Scientist: The target is a CG-1 domain-containing protein from Mesangiospermae: MAGAAGRERDPLLRSEIHGFITYADGWWTDLNFEKLKAEAASRWFRPNEIYAVLANHERFKVHAQPIDKPVSGAIVLYDRKVVRNFRKDGHNWKKKKDGKTVQEAHEKLKIGNEERVHVYYARGEDNPNFFRRCYWLLDKLKMHTRDLVKFKNI

The starting minibinder is: QLSSEESEALLKEVLKKLEQSSDTAIAREFFRLPERIYKNFRRKLDQLMKDEKNDDDDDDDGETSADRLDRIMDSYEENLENLIERFLKKLQ

Here is the predicted structure of the unmutated complex.
Amino acid sequence: MAGAAGRERDPLLRSEIHGFITYADGWWTDLNFEKLKAEAASRWFRPNEIYAVLANHERFKVHAQPIDKPVSGAIVLYDRKVVRNFRKDGHNWKKKKDGKTVQEAHEKLKIGNEERVHVYYARGEDNPNFFRRCYWLLDKLKMHTRDLVKFKNI
Amino acid sequence: QLSSEESEALLKEVLKKLEQSSDTAIAREFFRLPERIYKNFRRKLDQLMKDEKNDDDDDDDGETSADRLDRIMDSYEENLENLIERFLKKLQ
């Protein structure tokens, strides 16, 4: 029975395991989160900045209830297992022709060549220059339960 | 029903145990199953995005786009959580 050493060290499998561990520990960058927070009122965040916030969600407050009428520059992090109705935020968002459903455009955002972030856009009815963007991760082996919601005038 | 933090902690635990394990069959099974769950999720998401562009179909019972997205996300999360729990038992 020459095969008694059945515990193999498969280098390709080990590399795949390391890749998942690195991925599950989160994508990390030198991004300065305090500076990013300070810039929230003046600009939209780039896809890699959104990814970094969502991937490092434990560094941020996760709100347990919807914020009422967030102002321009507001950034709010939710967990869908806790708050499902965060879109009911007190703002009058533009509706579809049926007058009932909020009109939201959406797209997948790339970082490099990989789609990593999904975003939904809503536009204010009372102020057409006011927008809401709802972001969440598309990465495999991550729980997609966190939503980052950002509000901004043009 | 696991919280988001519990699910994430258990996933990290599975990955660390897989890294330390010499059982290649369990590790290969773990790579294949999450890939299939993720591909199924992506297919459903892509279909949702196509359906939202064709906004002239009203035979739904008043369900919003957000409600449909929530169901797709819930299914993905549930399948992943079930897989994590199954592998924790195998790696015990």
């Amino acid at each position: 029975m020459a095969g008694a050493a059945g515990r193999e060290r498969d280098p390709l499998l080990r590399s795949e395991i390391h890749g998942f561990i690195t991925y599950a520990d989160g994508w990390w960058t030198d991004l300065n989160f305090e500076k990013l927070k300070a810039e929230a009122a003046s600009r939209w965040f780039r896809p890699n900045e959104i990814y970094a916030v969502l991937a490092n969600h434990e560094r941020f407050k996760v709100h347990a209830q919807p914020i009422d009428k967030p102002v321009s520059g507001a950034i709010v992090l939710y967990d869908r297992k806790v708050v499902r109705n965060f879109r009911k935020d007190g703002h009058n968002w533009k509706k579809k022709k049926d007058g009932k459903t909020v009109q939201e455009a959406h797209e997948k955002l790339k970082i490099g060549n990989e789609e990593r972030v999904h975003v939904y856009y809503a536009r204010g009815e009372d102020n057409p220059n006011f927008f809401r963007r709802c972001y969440w991760l598309l990465d495999k082996l991550k729980m997609h339960t966190r939503d980052l919601v950002k509000f901004k005038n043009i | 029903q696991l919280s988001s933090e519990e699910s994430e902690a258990l996933l990290k635990e599975v990955l660390k145990k897989l890294e330390q394990s010499s059982d290649t069959a369990i590790a290969r099974e773990f790579f294949r199953l999450p890939e299939r769950i993720y591909k199924n999720f992506r297919r459903k998401l892509d279909q949702l995005m196509k359906d939202e562009k064709n906004d002239d179909d009203d035979d739904d019972d008043g369900e919003t786009s957000a409600d449909r997205l929530d169901r797709i996300m819930d299914s993905y999360e549930e399948n992943l959580e079930n897989l994590i729990e199954r592998f924790l038992k195998k790696l015990q």

All structures and binding effects here are computed, not measured.

The binder's Phe31 touches target Leu13, Glu16, Ile17 and Phe20, its Tyr76 touches target His144 and Lys142's backbone, and its Leu80 meets target Met143. With Phe31 to Asn, Tyr76 to Trp and Leu80 to Met, is predicted binding stronger or weaker?

Colleague: Neither, so the start remains the working design. Asn31 has no steady partner, Trp76 touches target Asp139 instead, and Met80 keeps target Met143. The lost contacts may be dispensable or offset.

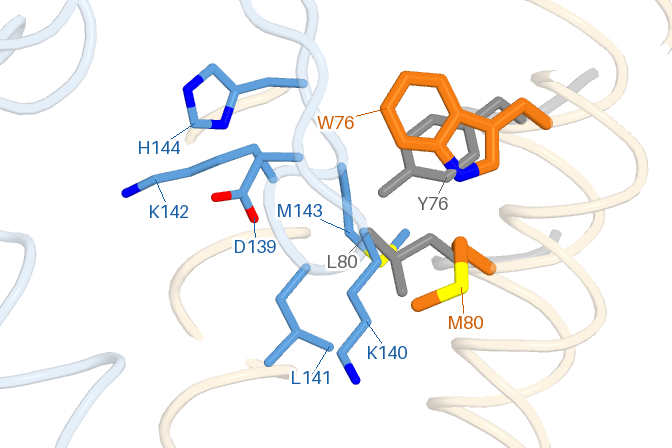
Tyr76 to Trp and Leu80 to Met near target Asp139 and Met143, with old side chains gray, new ones orange and target residues blue. These views use one predicted model apiece and draw its polar contacts as dashes; only those that persist from model to model count as bonds in the text.

Scientist: Binder Glu77 forms a salt bridge with target Arg80 and touches Met143 and Thr145. Is the Glu77 to Asp mutant expected to bind less well than the working design?

Colleague: No, better binding is predicted, and this becomes the working design. Asp77 keeps those partners and adds a hydrogen bond to target His144's backbone. The shorter acid probably fits this loop more closely.

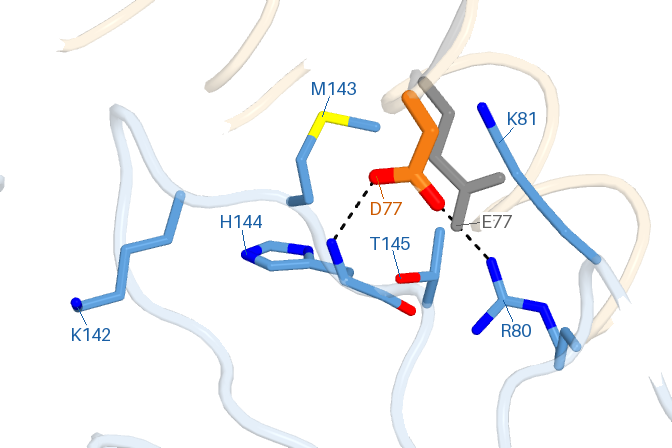
Glu77 to Asp beside target Arg80 and His144.

Scientist: Binder Asp74 pairs with target Arg80 and Arg84. Is Asp74 to Tyr expected to increase affinity?

Colleague: No, a large decrease is expected, so Asp74 stays. The mutant cannot be placed reliably on the target, plausibly because a neutral ring cannot replace the salt bridges.

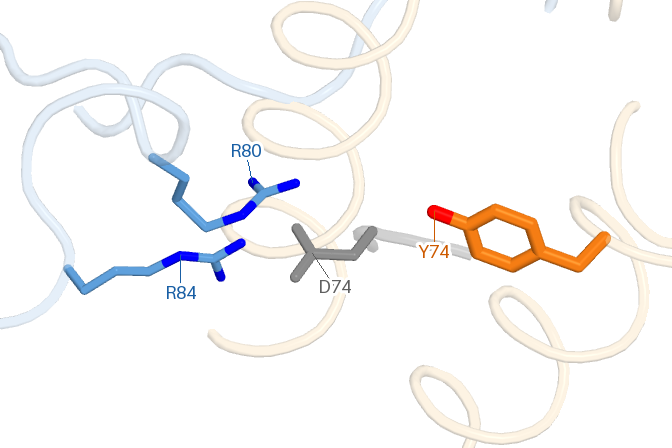
Asp74 to Tyr, overlaid on the earlier pose, near target Arg80 and Arg84.

Scientist: Binder Glu5 pairs with target Arg146 but sits near the like-charged Asp79. Would Glu5 to Ala, plus Asp74 to Phe beside those two arginines, strengthen or weaken predicted binding?

Colleague: It is predicted to weaken greatly, so neither is kept. Again no reliable arrangement emerges. Losing Asp74's charge could explain that, leaving Ala5's effect unknown.

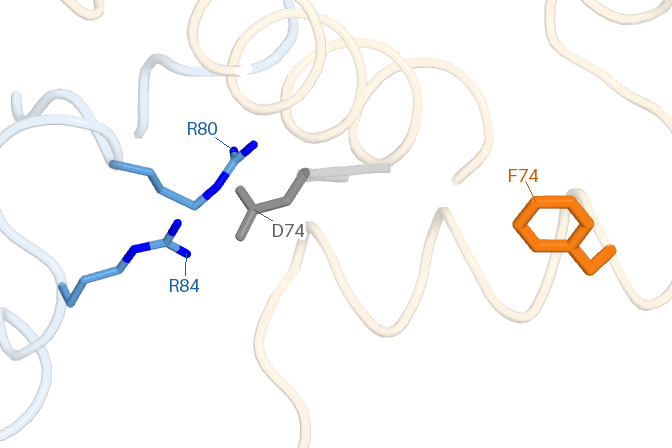
Asp74 to Phe, overlaid on the earlier pose, near target Arg80 and Arg84.

Scientist: Binder Arg42 pairs with target Glu115 near the like-charged Lys108, while binder Met73 rests against target Arg80, Trp136 and His144. Would poorer binding be expected with Arg42 to Gln and Met73 to Arg?

Colleague: No, better binding is expected, and both carry forward. Gln42 has no steady contact here. Arg73, despite nearby target Arg80, forms a salt bridge with target Asp147 and hydrogen-bonds to His144's backbone. Those bonds, reduced repulsion at binder position 42, or both may help.

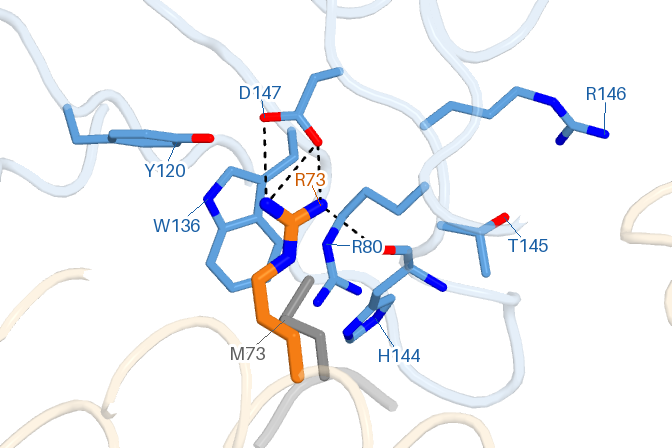
Met73 to Arg among target Arg80, Trp136, His144 and Asp147.

Scientist: Binder Leu33 has no lasting contact, while Tyr38 touches target Leu138 and Lys140 and hydrogen-bonds to Leu138's backbone. Are Leu33 to Phe and Tyr38 to Phe expected to raise affinity?

Colleague: No, little difference is expected, and neither is kept. Phe33 stays unengaged, and Phe38 retains the packing, suggesting the hydroxyl is dispensable.

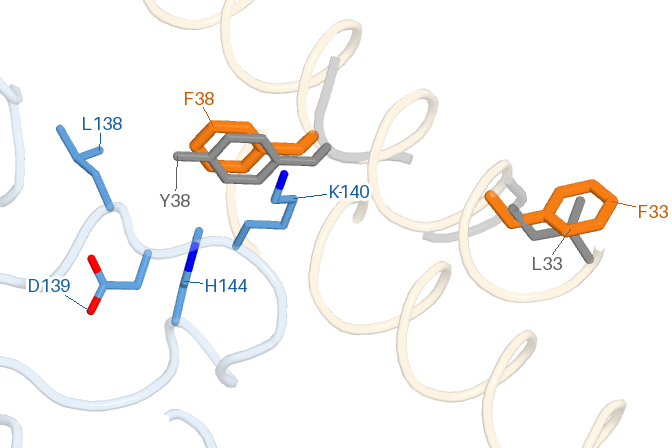
Tyr38 to Phe and Leu33 to Phe, with target Leu138 and Lys140.

Scientist: Binder Phe31 lies against the target's Leu13 to Phe20 stretch, and binder Glu52 pairs with target Lys96 and touches His106. With Phe31 to Tyr and Glu52 to Asp, is predicted binding stronger or weaker?

Colleague: Neither, so the working design stands. Tyr31 loses steady contact, while Asp52 trades the salt bridge for a hydrogen bond to target His106, which may compensate.

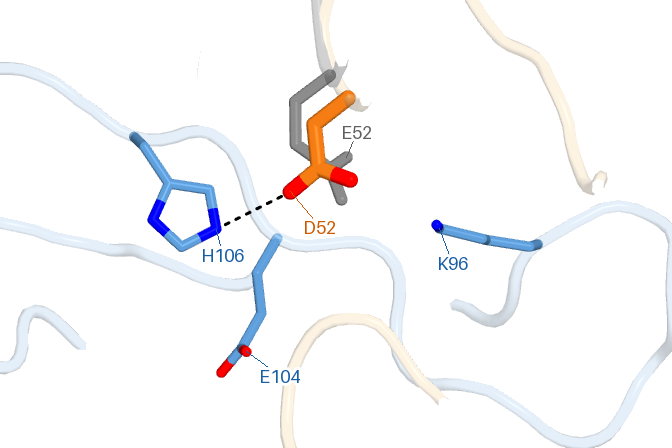
Glu52 to Asp near target Lys96 and His106.

Scientist: Binder Ser4 hydrogen-bonds to target Asp79 and Thr145, and binder Glu81 pairs with target Lys81 and touches Met143. Is the mutant with Ser4 to Asn and Glu81 to Gln expected to bind less well?

Colleague: Yes, its predicted binding is weaker, so both are dropped. Asn4 keeps those hydrogen bonds, but Gln81 loses the salt bridge. That is the likelier cause, though neither change is isolated.

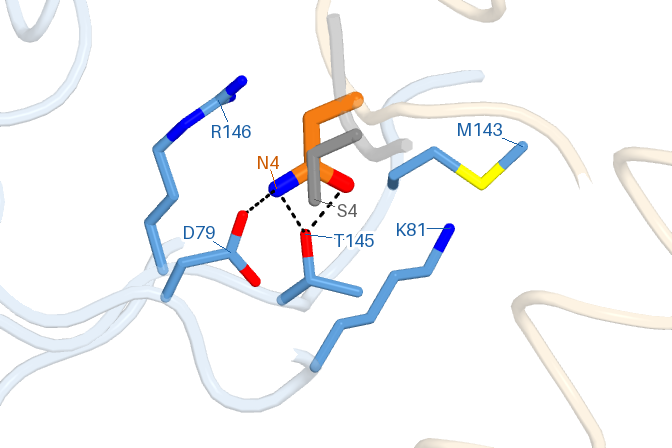
Ser4 to Asn near target Asp79, Thr145 and Arg146.

Scientist: Binder Pro34 touches target Leu141, Glu35 pairs with target Lys140, and Phe41 lies against target Trp136, Leu138 and His144. Are Pro34 to Glu, Glu35 to Asp and Phe41 to Leu expected to increase affinity?

Colleague: Yes, an increase is expected, and all join the working design. Glu34 and Asp35 both pair with target Lys140, and Glu34 hydrogen-bonds to target Leu141's backbone. Leu41 only grazes the target. The added polar bonds may outweigh the lost packing, but no single change can be credited.

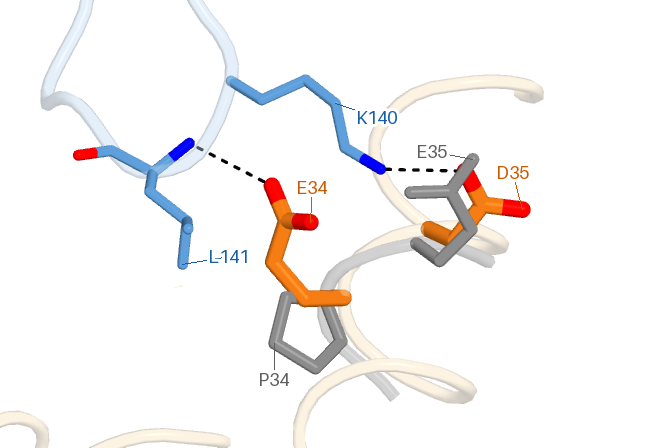
Pro34 to Glu and Glu35 to Asp beside target Lys140 and Leu141.

Scientist: Gly62, in a binder loop, has no steady partner. Is the Gly62 to Met mutant predicted to bind more strongly or more weakly?

Colleague: Neither, and Gly62 stays. Methionine finds no partner either, which probably explains it.

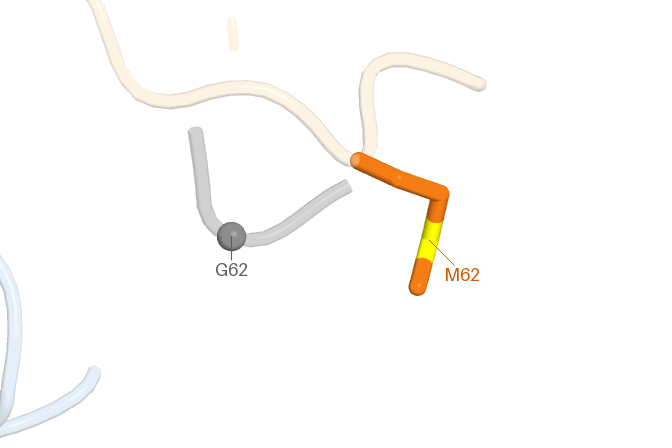
Gly62 to Met, with the old binder overlaid on the new pose and no target residue close enough to draw.

Scientist: Binder Arg73 bonds with target Asp147 and His144's backbone. Would the design be expected to bind less well on reverting Arg73 to Met?

Colleague: Yes, a loss is predicted, so Arg73 stays. Met73 touches target Arg80, Trp136 and His144 but makes neither bond, and binder Asp70 loses its bonds to Arg80. This isolates arginine's benefit, which probably comes from its polar tip.

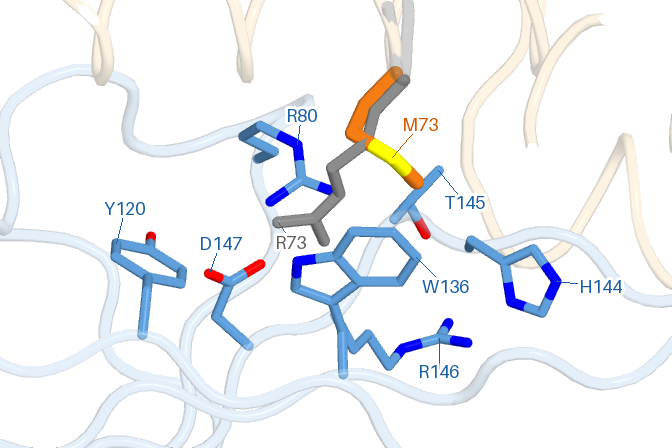
Arg73 to Met among target Arg80, Trp136, His144 and Asp147.

Scientist: Binder Leu11 and Phe31 both touch target Leu141, with Phe31 also reaching target Leu13 and Ile17. Are Leu11 to Met and Phe31 to Leu expected to improve affinity?

Colleague: No, similar affinity is expected, and neither is adopted. Both new residues touch only target Leu141, which may be enough.

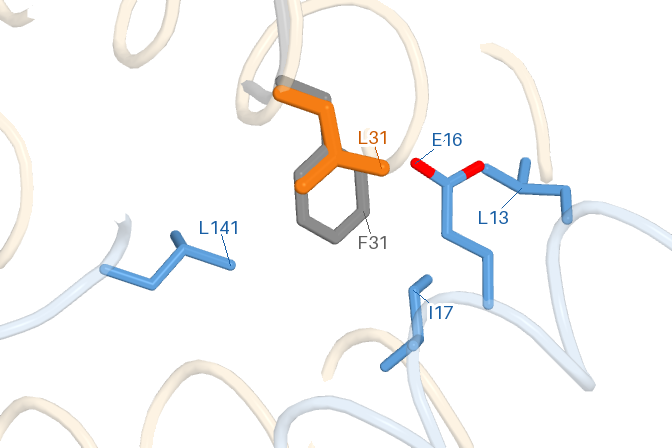
Phe31 to Leu near target Leu13, Ile17 and Leu141.

Scientist: Binder Leu2 has a backbone hydrogen bond with target Lys81. Binder Glu19 has one with target Arg14, bonds to His18 and touches Ile17 and Ile21. Binder Ser22 is unengaged. Would Leu2 to Gln, Glu19 to Tyr and Ser22 to Asn strengthen or weaken modelled binding?

Colleague: Neither, so none is kept. The backbone bonds survive, and Asn22 stays free. Tyr19 loses the bond to target His18 but leans on Arg14, perhaps an even exchange.

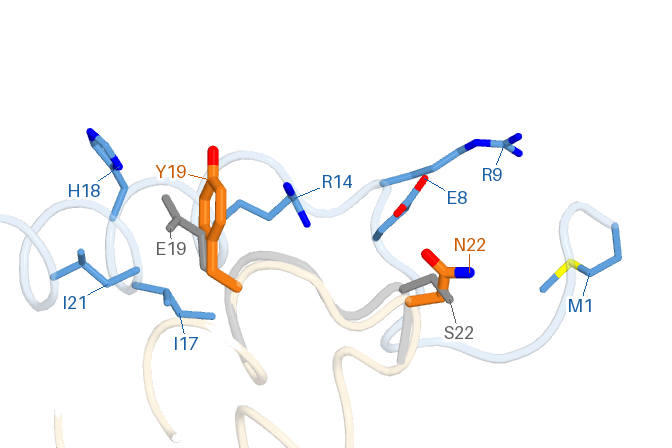
Glu19 to Tyr and Ser22 to Asn near target Arg14 and His18.

Scientist: Binder Leu18 grazes target Ile17, and Phe31 still meets target Leu13, Ile17 and Leu141. Would poorer binding be expected from Leu18 to Met and Phe31 to Leu?

Colleague: No, comparable binding is predicted, and the working design stands. Both new side chains merely brush the target, suggesting tight packing here is unnecessary.

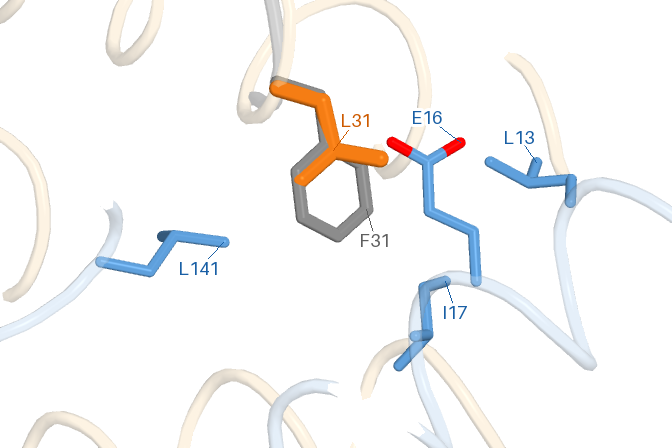
Phe31 to Leu with target Leu13, Glu16, Ile17 and Leu141.

Scientist: Binder Glu34 bonds with target Lys140 and Leu141's backbone, and binder Asp77 with target Arg80 and His144's backbone. Are Glu34 to Trp and Asp77 to Ser expected to increase affinity?

Colleague: No, a large decrease is expected, so both acids stay. Trp34 retains only packing, and Ser77 hydrogen-bonds to target Met143's backbone instead. The lost salt bridges are probably costly, though their shares cannot be separated.

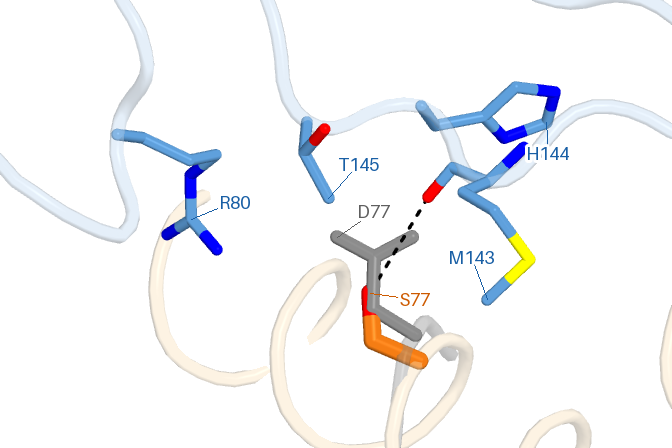
Asp77 to Ser near target Arg80, Met143 and His144.

Scientist: Binder Gln20 has no steady contact, and Leu48 touches target His106. With Gln20 to Lys and Leu48 to Ile, is the result predicted to be a stronger or weaker binder?

Colleague: Neither, and this mutant is set aside. Lys20 grazes target Arg14 and Ile48 grazes target His106, probably too lightly to matter.

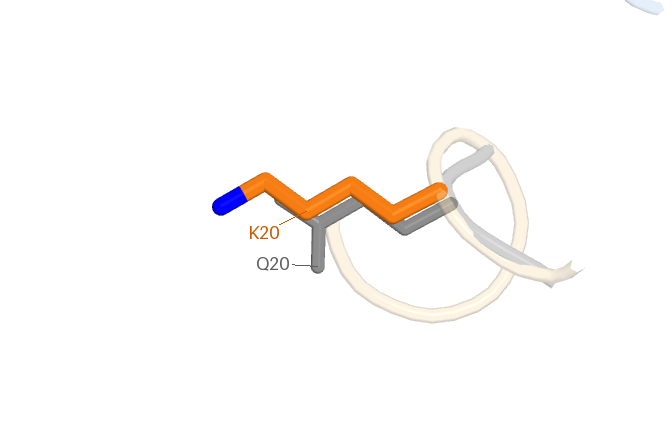
Gln20 to Lys, with no target residue close enough to draw.

Scientist: Which design is best overall?

Colleague: The one carrying Pro34 to Glu, Glu35 to Asp, Phe41 to Leu, Arg42 to Gln, Met73 to Arg and Glu77 to Asp. It has a confidently modelled interface and is predicted to bind far better than the start: QLSSEESEALLKEVLKKLEQSSDTAIAREFFRLEDRIYKNLQRKLDQLMKDEKNDDDDDDDGETSADRLDRIRDSYDENLENLIERFLKKLQ

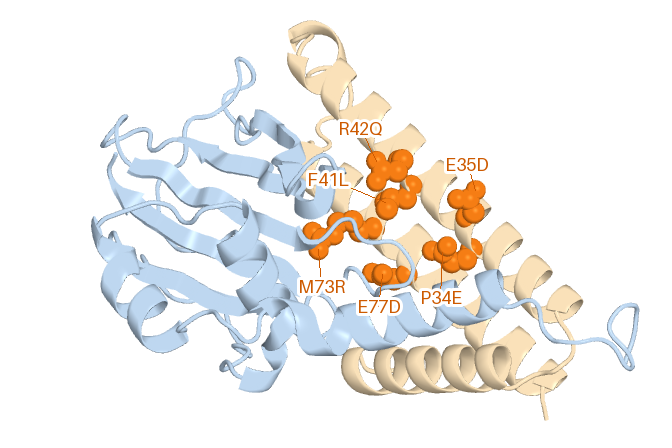
The final complex, with the target pale blue, the binder pale orange and side chains that differ from the start as orange spheres.

Scientist: What does this target want from a binder?

Colleague: The predictions favor charges matched to its loops, especially from the binder's third helix: Asp74 facing target Arg80 and Arg84, a short acid at 77 reaching target Arg80 and His144's backbone, and Arg73 reaching target Asp147. Combined changes also suggest acids at binder positions 34 and 35 for target Lys140, and at 81 for target Lys81.

The modelled packing includes nonpolar side chains at binder positions 11 and 80 against target Leu141 and Met143, and an aromatic ring at 38 against target Leu138. Binder positions 31 and 62 appear tolerant, with no predicted gain from the replacements tried. Above all, the predictions favor keeping the acids that face target Arg80, Arg84 and Lys140, and avoiding neutral replacements, particularly aromatic rings at binder position 74.